A binder to this site on a Pseudomonadota transcription regulator had to cover a hydrophobic patch spread across helices while accommodating the basic side chains around it. Burying nonpolar surface is generally favorable, but taking water from a charged group is costly unless a polar partner replaces it.

Target sequence: MEAVLAQTTGFFQERPADRRLATVFTSVWVHRMRDRDAPPVVITPDATIDLQWIDGRFRIAGPDREPQIETLPSGTTIVGLRFRPGAAAGWLGVPASQIVGERLDLGDLWGMRARHLAGNVRAVPDLAGMVGQLQKAIGAHTQDHHHAPDAVMGFAFDVIDRGLPADKPLVPFLLRTLHMSERTLRRRFEGSFGYGPKTLDRILRFHRYRRLRQASSDTSVAVLAIEAGYADQAHLIRESRRLSGITPAALVAAGV

Starting minibinder, 89 residues: MSQIDKQFLAYFMAYLIRSAGMMDEFKKFMEENGAGEKFEKLKSAFDNYLKSYTLKEAINPDLDDDIDDILDLLREFLKDNMGIDLSDN

A model of the two together, with the target as the first chain:
């Protein structure tokens, strides 16, 4: 069975995180695998770090540098809480560089504390109720163990996500704006995101293209490539292959 | 430092103030310094920045005439009320 992009199979929905969580998490999402013959999925790097709930246990989905292939049983439901940029390391107690490319049971990081947190998630029979109980338990934990997100890194992420003009080199701009040395910038980026500014920029540029494509299905790929910050369509095609394993045309055919 | 660089520095400083939950205190500080109109210009531009999807949408020419004064007041507020010194070192 050939692998497909994660958001092209099963059911996926994402909404803003509850107010109690919003300082640390941007959103909660649900992905339900097909009931039968669920294919392997390709997970494209998207610069996110997620706290996931699968089969009554917490898992951390670390940031990715390259595409990941994951196989989950048919009918599996994953509920994810997406960390706000700059928030994961403080909440988890480890730098993002330690979890790049990893899918780790939270117990591997926290030991018994992870089991205690999981025990606070009240079992209910319906999906919406389960998502509510999950957010309640995580919200209570977050408030009790206040972990201020790294606002400096959160801003850095937001700037890169919007894209700089072609005539403004990324690293010098960040050093001037954030008042830090290149060594400090790299260290802070690796701690918060798992990699440096140029890698983050490449990943976010691809997702900027995907957002533009979904918002404007009638616009040509060549025009959207320029709008997303690629030099030309050929540049986008190379990066699409690098980050997702398929071309932009194949992404459109698959509904992404 | 270009005008675009200055705007993004101002957005960075506003972002820090907002993240700390201190925008109301900053508004009062600006009003006490006779800069209430400058606060409203910055706040409007910053709110638009937060909603924007591209850099082009985030740039606000209306800030250009006031940006140096706005940056000076932002630096003062951050230093005196939050312990953050973004002056040239």
């Amino acid at each position: 069975m050939e692998a497909v992009l994660a958001q092209t199979t099963g059911f996926f929905q994402e909404r803003p995180a509850d107010r109690r969580l919003a300082t640390v998490f941007t959103s909660v999402w649900v992905h339900r695998m097909r009931d039968r013959d669920a294919p392997p999925v390709v997970i494209t790097p998207d610069a996110t770090i997620d706290l996931q709930w699968i089969d009554g246990r917490f898992r951390i989905a670390g940031p990715d540098r390259e595409p990941q292939i994951e196989t989950l049983p048919s009918g599996t439901t994953i509920v994810g809480l997406r960390f706000r940029p700059g928030a994961a390391a403080g909440w988890l107690g480890v730098p993002a560089s330690q979890i790049v490319g990893e899918r780790l049971d939270l117990g591997d990081l926290w030991g018994m504390r992870a089991r205690h947190l999981a025990g606070n998630v009240r079992a209910v029979p319906d999906l919406a109720g389960m998502v509510g109980q999950l957010q309640k338990a995580i919200g209570a934990h977050t408030q009790d163990h206040h972990h201020a997100p790294d606002a400096v890194m959160g801003f850095a992420f937001d700037v890169i996500d919007r894209g700089l003009p072609a005539d403004k080199p990324l690293v010098p701009f960040l050093l001037r704006t954030l008042h830090m040395s290149e060594r400090t910038l790299r260290r802070r980026f690796e701690g918060s995101f798992g990699y440096g500014p140029k890698t983050l920029d490449r990943i976010l540029r691809f997702h900027r293209y995907r957002r533009l494509r979904q918002a404007s299905s009638d616009t040509s790929v060549a025009v959207l490539a320029i709008e997303a910050g690629y030099a030309d369509q050929a540049h986008l095609i190379r990066e699409s292959r690098r980050l997702s394993g398929i071309t932009p045309a194949a992404l459109v055919a698959a509904g992404v | 430092m270009s005008q675009i660089d200055k705007q993004f520095l101002a957005y960075f400083m506003a972002y820090l103030i907002r993240s700390a939950g201190m925008m109301d205190e900053f508004k009062k500080f600006m009003e006490e310094n006779g800069a209430g109109e400058k606060f409203e210009k910055l706040k409007s531009a910053f709110d638009n920045y937060l909603k924007s999807y591209t850099l082009k949408e985030a740039i606000n020419p209306d800030l250009d005439d006031d940006i140096d004064d706005i940056l000076d007041l932002l630096r003062e507020f951050l230093k005196d009320n939050m312990g953050i010194d973004l002056s040239d070192n």

All structures and outcomes here were computed, and none was measured in an assay.

In the starting model, the binder's first helix laid Phe8, Leu9, Tyr11, Phe12 and Tyr15 across the patch around target Phe155 and Phe173, while binder Asp5 paired with target Lys168 and Arg176. The end of the third helix met target Arg162. Each variant was made from the template, the best design up to that point.

N89D was predicted to leave binding about where it was. The binder's terminal residue made no stable target contact as either amide or acid, and the template was kept.

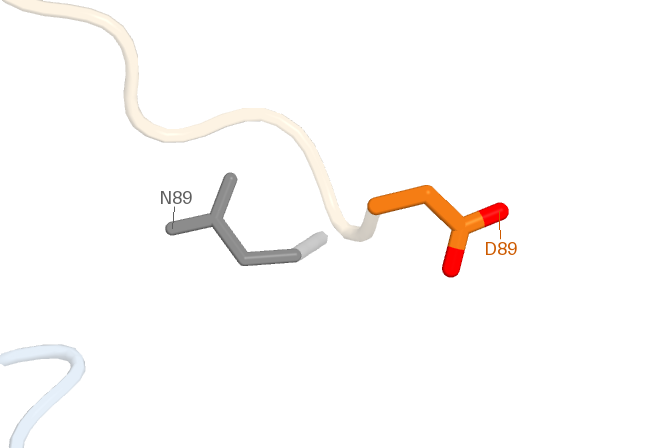
N89D is shown with no target residue near enough to draw; close-ups show old side chains in gray, new ones in orange and target residues in blue. In every panel, a dashed line is a polar contact in that particular model; only those that persist from model to model count as bonds in the text.

The verdict on S2W, F12I and Y53Q was reduced predicted binding. Binder Phe12 had reached target Val152, Phe155, Thr177 and Leu178, whereas the shorter isoleucine kept only Phe155. In the binder's loops, Trp2 gave up serine's hydrogen bond to target Lys168, and position 53 stayed marginal. Lost packing was a plausible cause, though the substitutions were not separated, and none was kept.

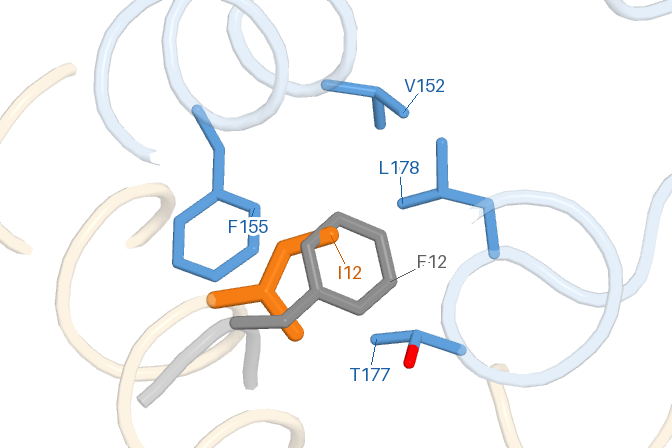
F12I is shown with target Val152, Phe155, Thr177 and Leu178.

The outcome of S2N was no real change in computed binding, so the template stood. Asparagine lost the hydrogen bond to target Lys168, and binder Ile4 came off that lysine too, suggesting that neither contact was worth much.

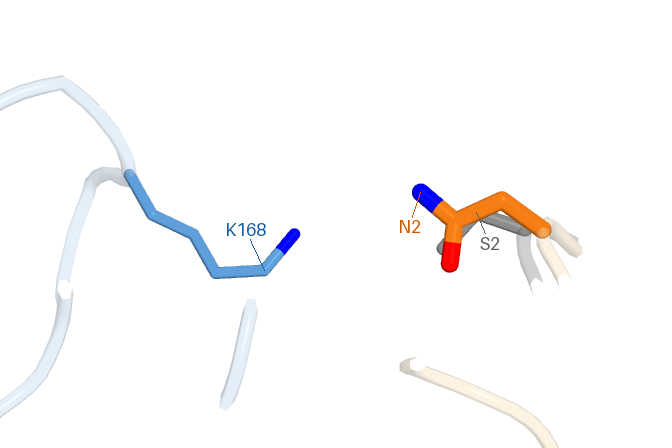
S2N is shown with target Lys168.

For Y49F with Y53P, predicted binding was higher, and the pair entered the template. On the third helix, Phe49 preserved tyrosine's packing against target Phe155 and Arg162 and its backbone hydrogen bond to Arg162, so the hydroxyl looked dispensable. Binder Pro53 only grazed the target, while Ser52 lost a hydrogen bond and Leu9 its packing. Proline may have stiffened the loop, but the contacts did not explain the gain, and neither substitution could be credited alone.

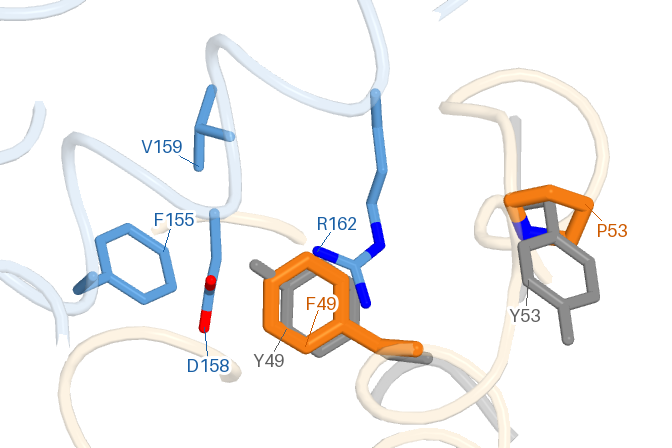
Y49F and Y53P are shown with target Phe155, Asp158, Val159 and Arg162.

In this binder, L50F reduced modelled binding and was dropped. This third-helix position bonded to target Arg162 through the backbone either way, so the ring added no contact. Meanwhile binder Phe12 left target Thr177, and binder Tyr15 lost a hydrogen bond to target Asp158, perhaps because the added bulk shifted the first helix.

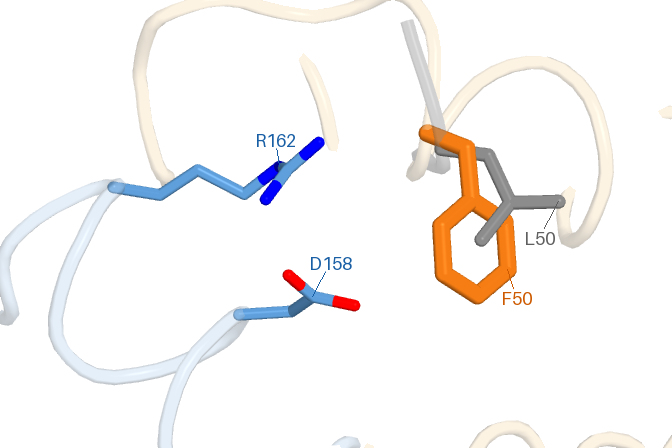
L50F is shown with target Asp158 and Arg162.

Y11E was worth a look, because it sharply impaired predicted binding. The tyrosine had rested against target Phe155, which glutamate hardly reached, and binder Leu86 also lost its backbone hydrogen bond to target His179. A carboxylate was probably a poor replacement for a ring beside that nonpolar surface, and Tyr11 stayed.

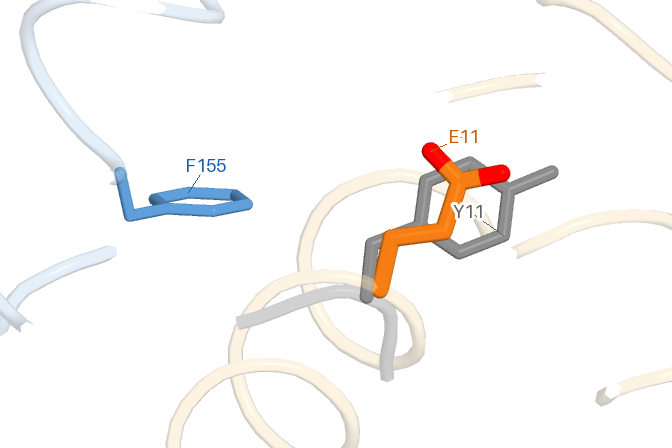
Y11E is shown with target Phe155.

The verdict on T54S was essentially unchanged predicted binding. With or without its methyl group, this loop residue only brushed target Arg162, and the template kept threonine.

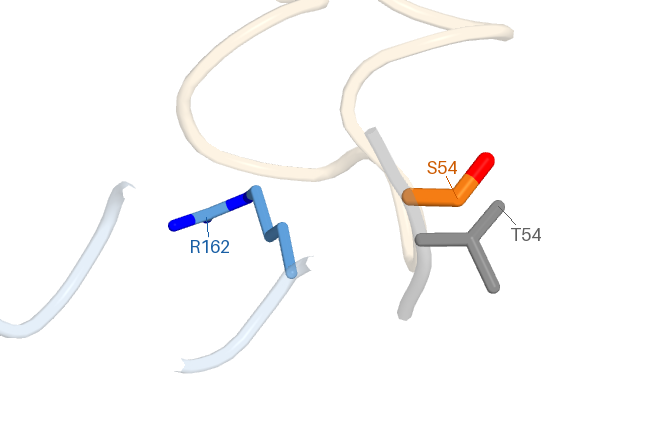
T54S is shown with target Arg162.

The outcome of L16I was a loss of computed binding, so leucine stayed. It had made glancing contact with target Ala151 and Val152, which isoleucine did not maintain. That was little to lose, and branching at the beta carbon may also have suited the first helix less well.

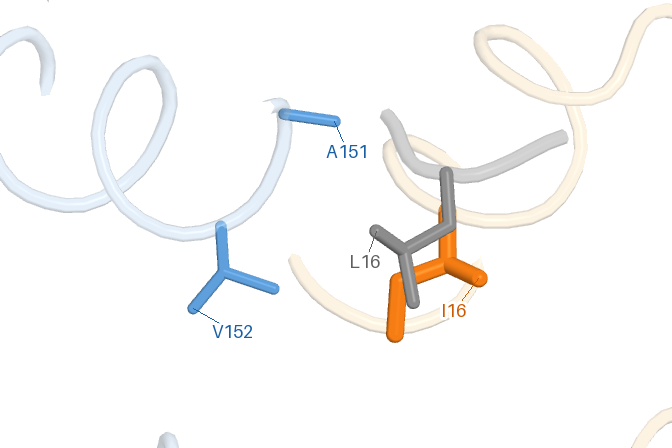
L16I is shown with target Ala151 and Val152.

For F8I, binding was predicted to be higher, and this variant became the template. In the preceding template Phe8 had packed against target Phe173, while isoleucine engaged both Phe155 and Phe173. The compact branched side chain seemingly fitted better between the two rings, enough to outweigh the loss of binder Leu86's backbone hydrogen bond to target His179.

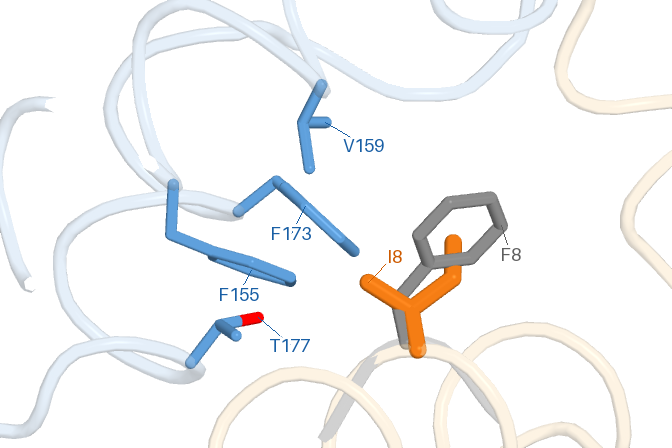
F8I is shown with target Phe155, Val159, Phe173 and Thr177.

In this binder, S2Y, F12I and T54N together greatly reduced predicted binding and were discarded. The binder could not be placed reliably, so there were no new contacts to interpret. F12I had now appeared in two losing variants, but each also put a large aromatic residue at position 2, leaving the blame unresolved.

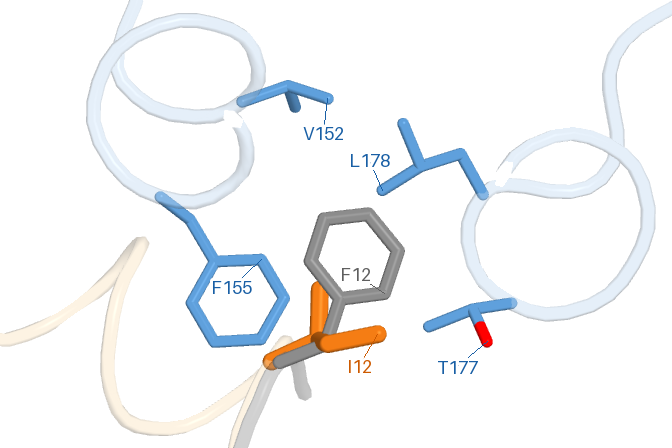
F12I is shown with target Val152, Phe155, Thr177 and Leu178.

S2D, L50S and L55F were worth a look, because together they impaired modelled binding. Yet Asp2 turned a hydrogen bond with target Lys168 into a salt bridge. Loop residue Phe55 extended leucine's packing on target Arg162 and Leu164 to Gly163 and Pro165, and added a main-chain hydrogen bond to Arg162, while Ser50 kept its own backbone bond. These contacts did not account for the loss, though removing Leu50 may have loosened the binder's fold. The template stood.

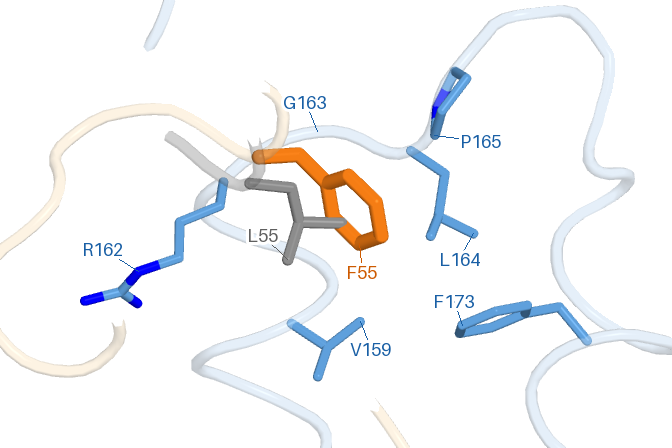
L55F is shown with target Val159, Arg162, Gly163, Leu164, Pro165 and Phe173.

The verdict on I4Q, D5Q and T54D was much weaker predicted binding, and none was retained. Gln5 touched target Phe173 and hydrogen-bonded to Arg176, but gave up aspartate's salt bridges with Lys168 and Arg176. Binder positions 4 and 54 remained peripheral, making the lost charge pairing the likeliest cause, although it was not tested alone.

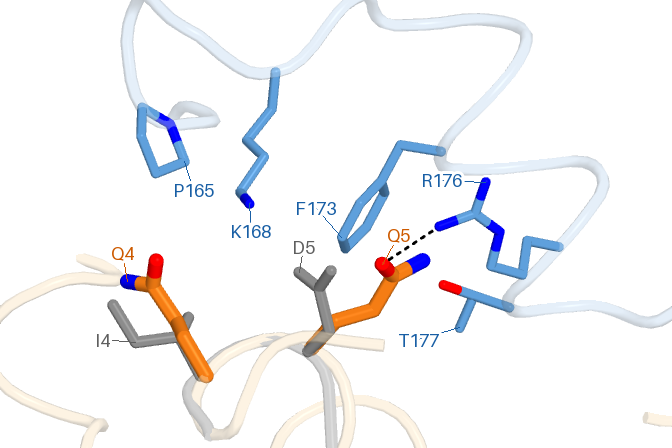
D5Q and I4Q are shown with target Pro165, Lys168, Phe173, Arg176 and Thr177.

The outcome of D69E was no appreciable change in predicted binding. Neither acid on the fourth helix held a target contact, and the template kept aspartate.

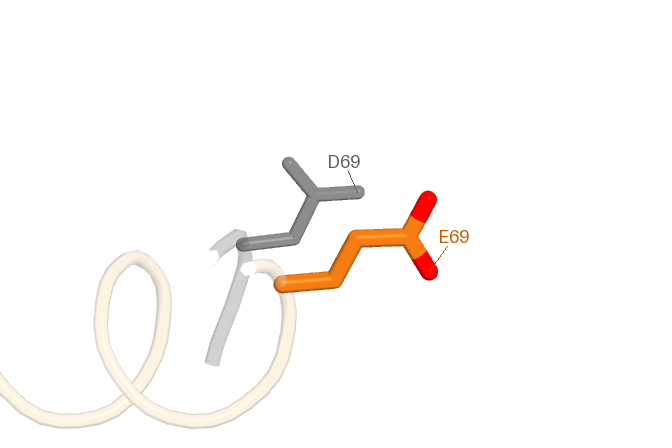
D69E is shown with no target residue near enough to draw.

For S2D, L9Q and L86F, computed binding was higher, and all three were carried forward. Asp2 again replaced serine's hydrogen bond with a salt bridge to target Lys168. Where Leu9 had only skimmed target Thr177, glutamine packed against it and hydrogen-bonded to the backbone of Arg176 and Thr177. Loop residue Phe86 lay against target His179, as leucine had. Binder Asp5 and Ile8 also gained packing on target Phe173 and Thr177, respectively. The new polar contacts plausibly helped, but the credit belonged to the set.

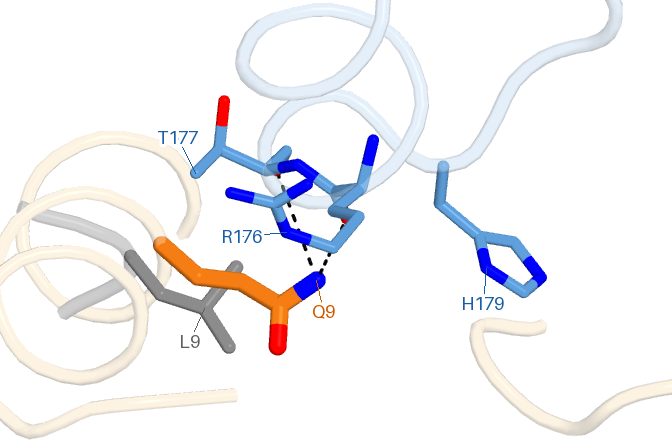
L9Q is shown with target Arg176, Thr177 and His179.

In this binder, E31D with T54S did not noticeably alter predicted binding and was not adopted. Position 31 on the second helix had no lasting target contact before or after, and position 54 again only grazed target Arg162.

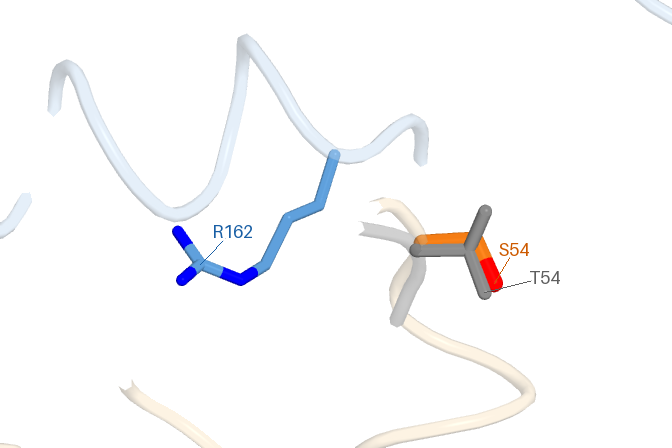
T54S is shown with target Arg162.

D85L was worth a look, because it severely impaired predicted binding, and it was not kept. The loop aspartate had lightly touched target His179, whereas leucine made no stable contact. Elsewhere, binder Ile8 lost its packing on target Thr177, and binder Gln9 its bond to that residue's backbone. Asp85 may have acted indirectly, by shaping the loop or complementing the site's positive charge.

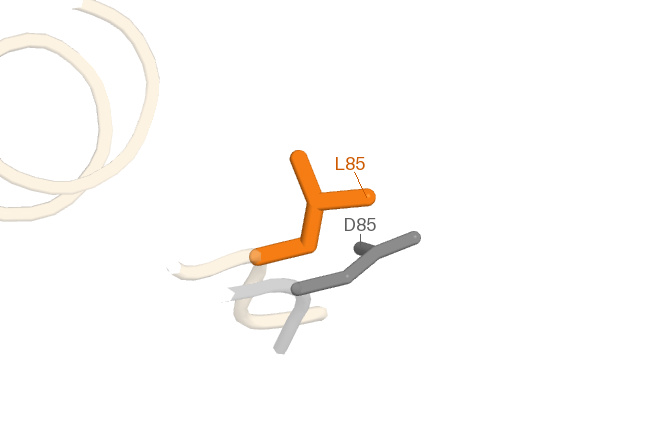
D85L is shown with no target residue near enough to draw.

The best design carried S2D, F8I, L9Q, Y49F, Y53P and L86F. Its interface was modelled with confidence, and its predicted binding was far better than that of the starting design.

Final sequence: MDQIDKQIQAYFMAYLIRSAGMMDEFKKFMEENGAGEKFEKLKSAFDNFLKSPTLKEAINPDLDDDIDDILDLLREFLKDNMGIDFSDN

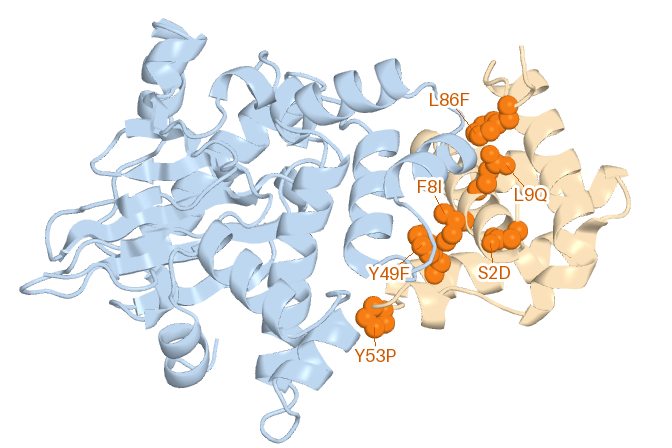
The final complex is shown with the target in pale blue, the binder in pale orange and the substituted side chains as orange spheres.

The predictions favored a first helix that covered the patch around target Phe155 and Phe173 with a compact isoleucine at binder position 8 and aromatic rings at 11 and 12, alongside Tyr15, which was never varied. At the rim they favored an acid at binder position 5, facing target Lys168 and Arg176, and the combination of Asp2, a backbone-bonding Gln9 and Phe86. Target Arg162 was held largely by backbone hydrogen bonds involving binder residues 49, 50, 52 and 55, a stretch where Phe49 and Pro53 were favored as a pair.

In the binder, the predictions argued against glutamate at 11, isoleucine at 16, phenylalanine at 50 and leucine in place of Asp85. Less directly, they argued against shrinking Phe12 or neutralizing Asp5. Conservative changes at 31, 54, 69 and 89 made little difference.